Nanobody variants against an archaeal acylphosphatase

A histidine, its ring able to give or accept hydrogen bonds, marks the site on this target, an acylphosphatase from Euryarchaeota. Every structure and outcome here is computed, and none was measured.

Target: MAQARAHVLFFGRVQGVFFRDNTCKKAEETGVTGWVRNVPDGSVEAVFEGEEESVKALIEWCATSQPNARVERHEGRWERPTGEFAGFDIRR

Starting nanobody: QVQLVESGGGLVQPGGSLRLSCAASGFTFSDYYMIWVRQAPGKGPEWIAYIDERGSIMRDDSTKGRFTISRDNAKNTLYLQMTSLKPEDTALYYCARSPSIVLGFDYRGPGTQVTVSS

Co-folded model of the target and the binder:
């Protein structure tokens, strides 16, 4: 399947709940590269790059299945993949 | 029966705006992801944006933010606000529903034609 890249913001109770750590672990399990960070406005920002179905699944998992978070909504866009990431990082 | 009926298409000059509507019936609209897709003659379908039951939005970057998806669950209606239209936006635009982005679409409407030409 084709490579895909998504740039997503997650809103709700998403900081201070291990969101970034759990996202990183799930991304590594599914072969998705990119990064995740806390935004000062209280949201979490992520870039996901990998196989299209894997990226879609990771977004859905983050939005509905994060164990300690309550994601109220997310917003984002699909971008052209760059291949720039070697793995998945938590950013500050 | 599930029905999705699009409206609001037509002929518009480059730089113009249109607002497309998709009226839904025969199912619980607020439980579903809704998607706008377009298909130009001789090309495959191109999804534009989706909006989930909670108002979460993903859009394709190719439209450069010119198109905004929204929904009104009280009216069972999905919208696509299109601005700064270009000739390459000429296509049949249709809405579709899905139980989730991962499972794909299960119903679509017949579409409304948008033609951008001087």
């Amino acid at each position: 399947m084709a490579q895909a890249r998504a740039h997503v913001l997650f809103f709700g109770r998403v900081q201070g709940v291990f969101f970034r750590d759990n996202t990183c672990k799930k991304a590594e399990e599914t072969g998705v590269t990119g990064w995740v960070r806390n935004v000062p406005d209280g949201s979490v920002e992520a870039v996901f790059e990998g196989e299209e179905e894997s990226v879609k699944a990771l977004i859905e998992w983050c939005a509905t299945s994060q164990p300690n978070a309550r994601v109220e909504r997310h917003e984002g866009r699909w971008e052209r993949p760059t291949g720039e990431f070697a793995g998945f990082d938590i950013r500050r | 029966q599930v029905q999705l009926v699009e409206s609001g298409g037509g002929l518009v000059q480059p730089g113009g705006s249109l607002r497309l509507s998709c009226a839904a019936s025969g199912f619980t609209f607020s439980d579903y992801y809704m998607i706008w897709v377009r298909q130009a003659p001789g090309k495959g379908p191109e999804w534009i944006a989706y909006i989930d039951e909670r108002g979460s939005i993903m859009r394709d970057d190719s439209t450069k933010g010119r198109f905004t998806i929204s929904r009104d669950n009280a009216k069972n209606t999905l919208y696509l606000q299109m601005t700064s239209l270009k000739p390459e936006d000429t296509a049949l635009y249709y809405c579709a529903r899905s139980p989730s982005i991962v499972l794909g679409f299960d119903y679509r409407g017949p579409g409304t034609q948008v033609t951008v030409s001087s």

Numbering runs sequentially along each chain, without an antibody scheme. Residues belong to the binder unless labelled as the target's. Each design is made from and compared with the parent, the best design so far.

1. Problem: Val102 in CDR3 rests against target Lys56. What does Val102Pro do? Solution: Predicted affinity is about the same, and the parent stays. Proline keeps the contact, probably because it offers a similarly small, nonpolar surface.

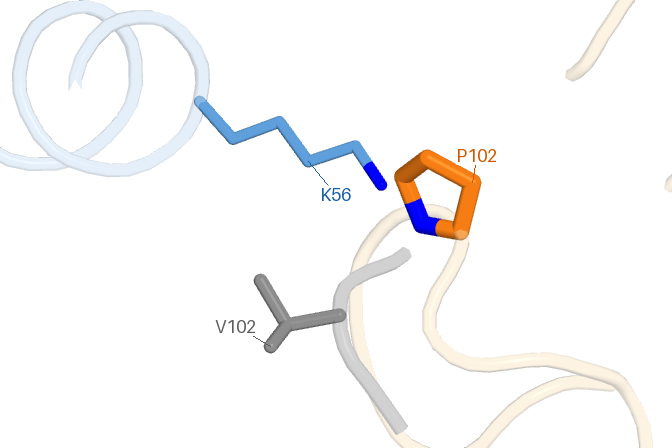
Val102Pro beside target Lys56, with the old binder laid onto the new pose, the old side chain gray, the new one orange and the target blue. Here and below, any dashes link polar atoms that lie close in one sampled model; the description keeps to bonds found in a majority of the models.

2. Problem: Met58 in CDR2 lies against target Val8, His74, Gly76, Arg77 and Trp78, and Val102 against target Lys56. How do Met58Tyr and Val102Asn fare together? Solution: The design is far inferior by the score and is dropped. No reliable complex emerges, and either the ring's bulk or the amide's polarity could be responsible.

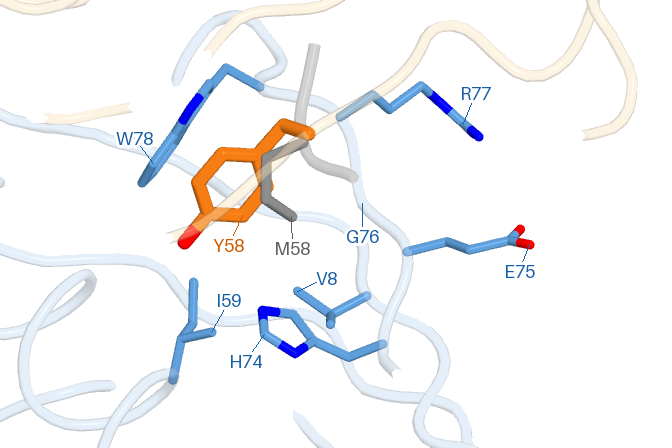
Met58Tyr with target Val8, His74 and Trp78.

3. Problem: What about Met58Phe alone, where methionine meets target Val8 and the His74 strand? Solution: It is expected to hurt greatly and is discarded. The binder's placement becomes uncertain, perhaps because a rigid ring cannot fit as flexible methionine does.

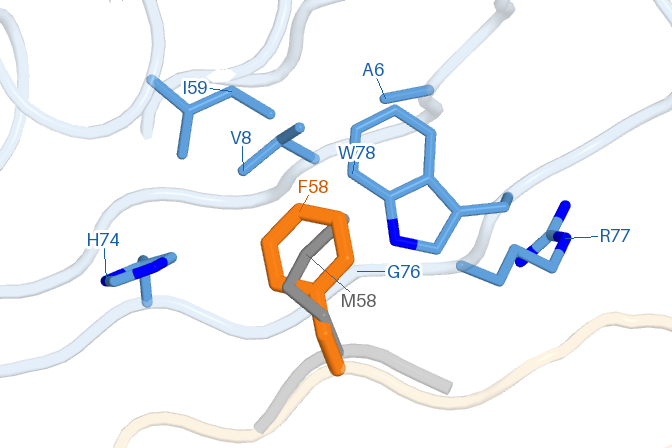
Met58Phe with target Val8, His74 and Trp78.

4. Problem: Arg54 in CDR2 hydrogen-bonds to the backbone of target Val71. What follows from Arg54Asn? Solution: The design is level by the score, so the parent stays. Asparagine only grazes target Glu72 and Arg73, suggesting that the lost bond contributes little.

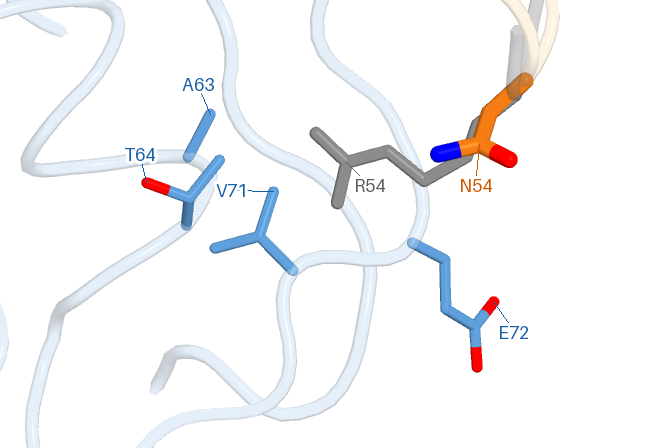
Arg54Asn near target Val71 and Glu72.

5. Problem: Arg59 in CDR2 pairs its backbone with target Gly76 and Trp78 and leans on target Arg77. What does Arg59Tyr do? Solution: Predicted affinity is much higher, and this design becomes the parent. The backbone bonds persist, while packing against target Arg77 drops away. The likely benefit is removing a positive charge from beside another.

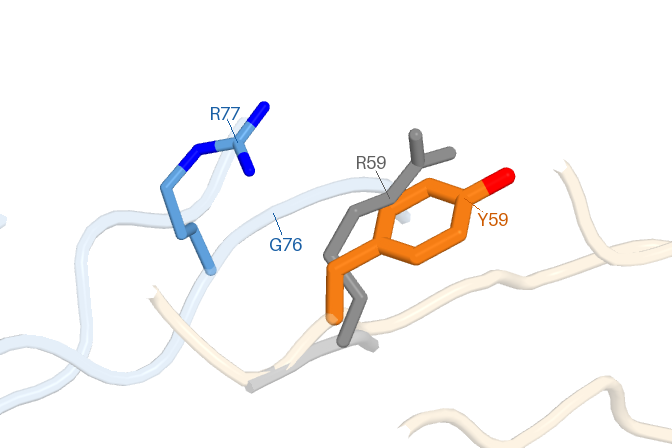
Arg59Tyr with target Gly76 and Arg77.

6. Problem: Asp52 in CDR2 just brushes target His74, and Leu103 in CDR3 makes no lasting contact. How do Asp52Ser and Leu103Ala fare? Solution: The modelled interface improves, and both changes carry forward. Neither new residue holds the target, but Ile101 now meets target Ile59 and forms a backbone hydrogen bond to target Glu60, while Arg54 loses its bond to target Val71. The loops may settle differently, though neither change can be credited alone.

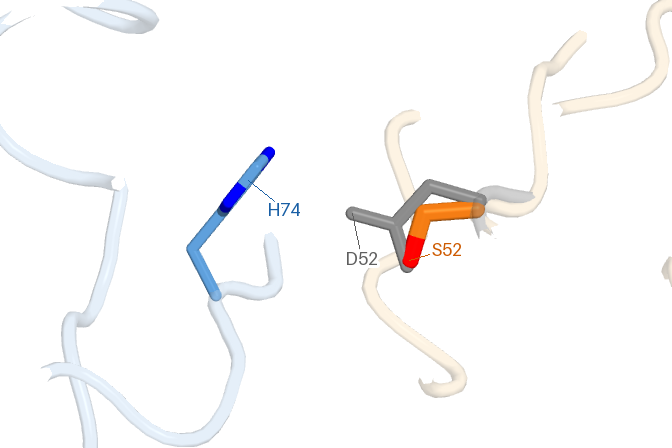
Asp52Ser near target His74.

7. Problem: Met58 still contacts target Val8 and the His74 strand. What does Met58Phe do in this parent? Solution: The modelled interface deteriorates sharply, and methionine stays. No dependable arrangement is found, again suggesting a poor fit for the ring.

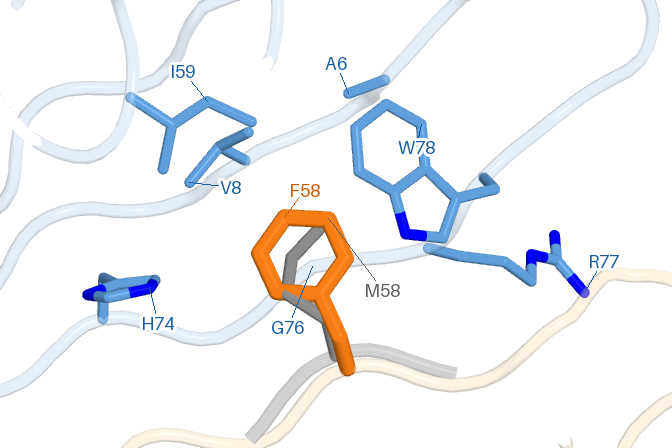
Met58Phe with target Val8, Gly76 and Trp78.

8. Problem: Ser56 in CDR2 hydrogen-bonds to the backbone and side chain of target His74, while Tyr59 pairs with target Gly76 and Trp78 and here touches target Arg77. What comes of Ser56His with Tyr59Trp? Solution: Predicted affinity is far lower, and neither is kept. The complex is too uncertain to read. Losing serine's hydroxyl is a plausible cause, but tryptophan may contribute.

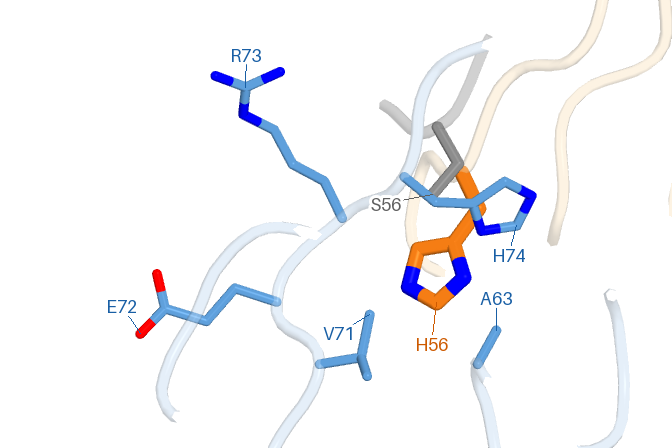
Ser56His near target Arg73 and His74.

9. Problem: Ser56 bonds to target His74, and Val102 now contacts target Lys56, Ala57 and Glu60. What do Ser56Gly and Val102Ala do? Solution: The pair is expected to hurt badly and is dropped. Glycine merely skims target Arg73 and His74, and alanine scarcely reaches target Glu60, although Arg54 gains a bond to the backbone of target Ala63. Either trimmed side chain could account for the loss.

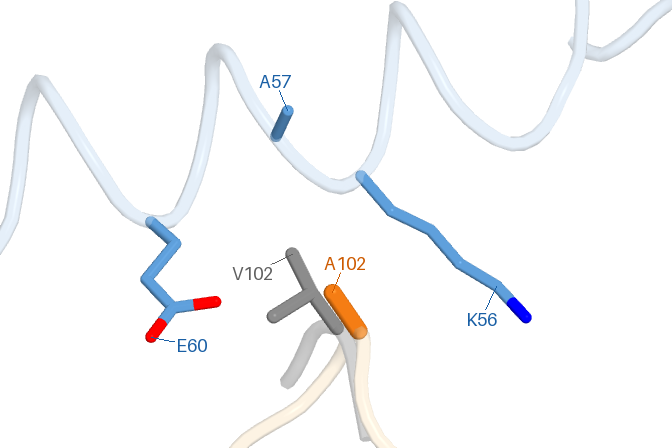
Val102Ala with target Lys56, Ala57 and Glu60.

10. Problem: How does Ser56Arg fare, replacing the serine bonded to target His74? Solution: By the score it is far inferior, so the parent stands. The binder has no convincing placement. Arginine is probably too long to reproduce serine's close hydrogen bonds.

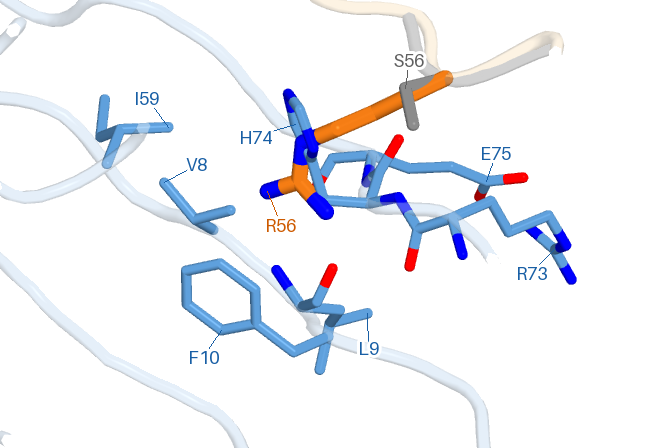
Ser56Arg laid onto the parent's pose, near target Arg73, His74 and Glu75.

11. Problem: Tyr33 in CDR1 has no persistent contact with the target. What does Tyr33Met do? Solution: It is expected to help, and the design becomes the parent. Methionine makes no steady contact either, so the contacts do not explain the gain.

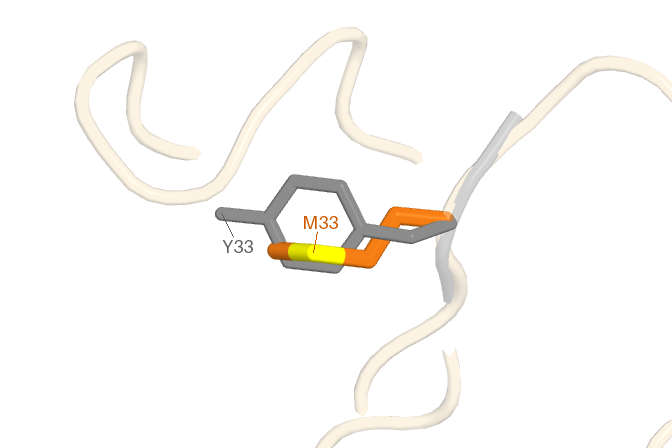
Tyr33Met, with no target residue close enough to draw.

12. Problem: With Met33 in place, Met58 still lies on target Val8 and the His74 strand. How does Met58Phe fare here? Solution: Predicted affinity is much lower, and the parent stays. Phenylalanine keeps methionine's partners and adds target Ala6, Ile59 and Glu75, while Arg54 bonds to target Val71 and Asp61 touches target Arg77. These added contacts do not explain the loss, though the ring may strain the fit.

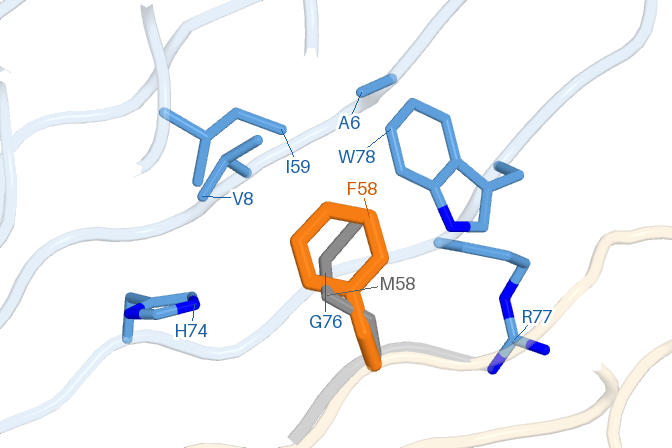
Met58Phe with target Ala6, Val8, Ile59 and Trp78.

13. Problem: Tyr59 pairs its backbone with target Gly76 and Trp78. What follows from Tyr59Gln? Solution: Predicted affinity hardly moves, and tyrosine is retained. The pairing survives, though framework Thr63 loses a hydrogen bond to target Arg77. This supports the idea that shedding arginine's charge matters more than gaining a ring.

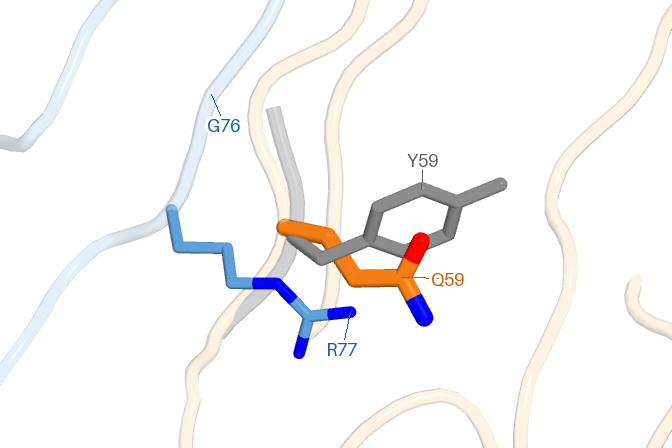
Tyr59Gln with target Gly76 and Arg77.

14. Problem: Met58 reaches across target Val8, His74 and Trp78. What does Met58Thr do? Solution: The modelled interface deteriorates severely, and the change is dropped. No trustworthy complex results. Short, branched threonine probably cannot fill the space that methionine occupies.

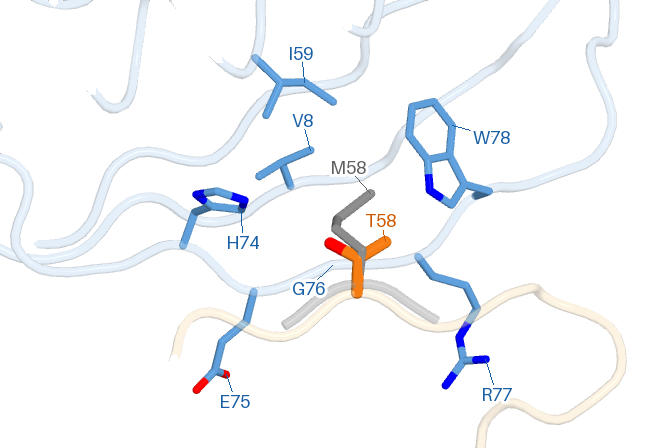
Met58Thr laid onto the parent's pose, with target Val8, His74 and Trp78.

15. Problem: Ser56 bonds to target His74, and Tyr59 to target Gly76 and Trp78. What about Ser56Glu with Tyr59Ala? Solution: This design is far inferior by the score and is set aside. Its position on the target is unresolved. Glutamate may disrupt the bonds serine makes, but its effect cannot be separated from alanine's.

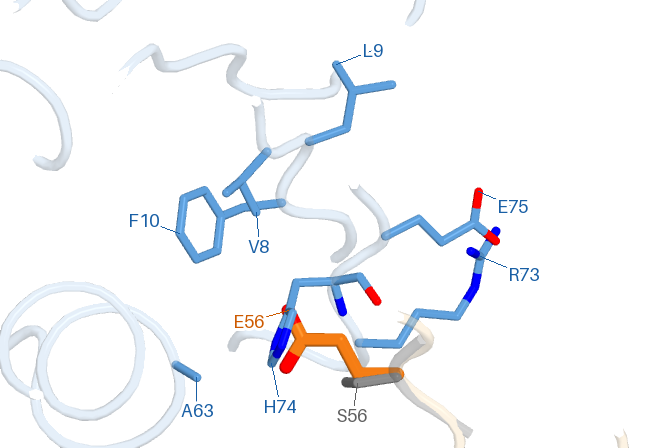
Ser56Glu laid onto the parent's pose, near target Arg73, His74 and Glu75.

16. Problem: Ile101 in CDR3 sits against target Lys56, Ile59 and Glu60, with a backbone bond to the last. What does Ile101Glu do? Solution: It is expected to hurt greatly, so isoleucine stays. Glutamate bonds to target His74 but lies near target Glu60. Tyr50 loses its bond to target His74, and Val102 its packing on target Ala57 and bond to target Glu60, while Trp47 gains contact with target Trp78. Charge repulsion and lost nonpolar packing are the likely causes.

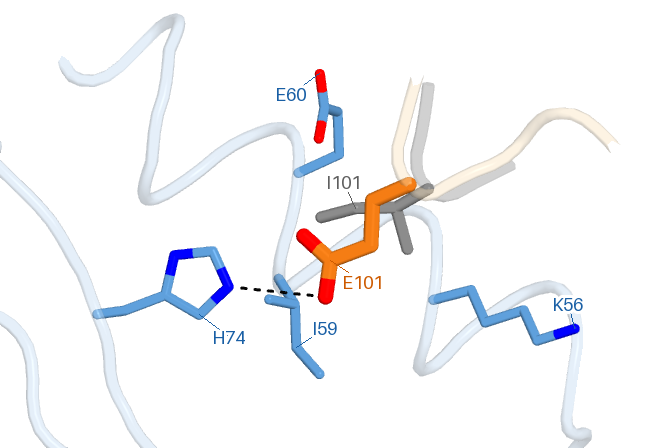
Ile101Glu with target Lys56, Ile59, Glu60 and His74.

17. Problem: Ser56 both touches and hydrogen-bonds to target His74. How does Ser56Ala fare? Solution: Predicted affinity is far lower, and the parent stands. Alanine rests against target Arg73 and His74 without the hydrogen bonds, and Thr63 loses its bond to target Arg77. Since alanine is serine without the hydroxyl, that group appears to be what matters.

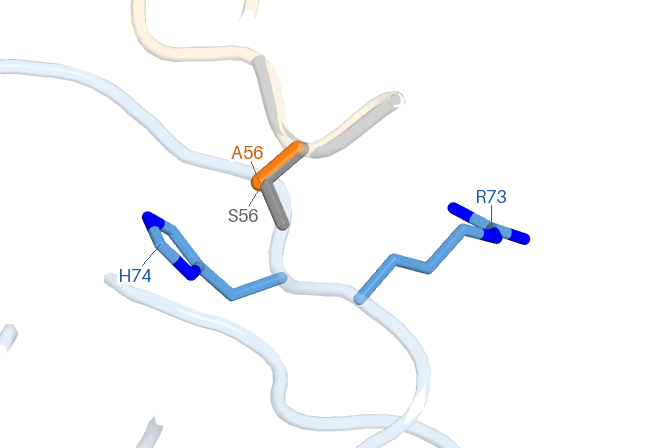
Ser56Ala with target Arg73 and His74.

The best overall is design 11, which carries Tyr33Met, Asp52Ser, Arg59Tyr and Leu103Ala. Its interface is confidently modelled, and its predicted affinity is much higher than that of the start.

Final nanobody: QVQLVESGGGLVQPGGSLRLSCAASGFTFSDYMMIWVRQAPGKGPEWIAYISERGSIMYDDSTKGRFTISRDNAKNTLYLQMTSLKPEDTALYYCARSPSIVAGFDYRGPGTQVTVSS

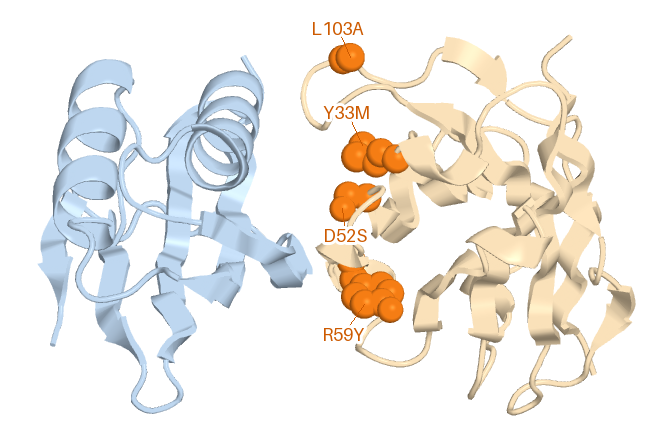
The final complex, with the target pale blue, the binder pale orange and side chains that differ from the start as orange spheres.

What does this target want from a binder? The predictions favor backbone pairing of Ile57, Tyr59 and Asp61 along the target strand from His74 to Trp78. On that strand they favor a small hydroxyl side chain at binder position 56, which joins Tyr50 in bonding to target His74, flexible methionine at 58, and an uncharged residue such as tyrosine or glutamine at 59. Against the target helix they favor nonpolar Ile101 and Val102. Met33, and Ser52 together with Ala103, are also preferred despite making no steady contact. They disfavor replacing Ser56, an aromatic ring or threonine at 58, arginine at 59 beside target Arg77, and a negative charge at 101 beside target Glu60.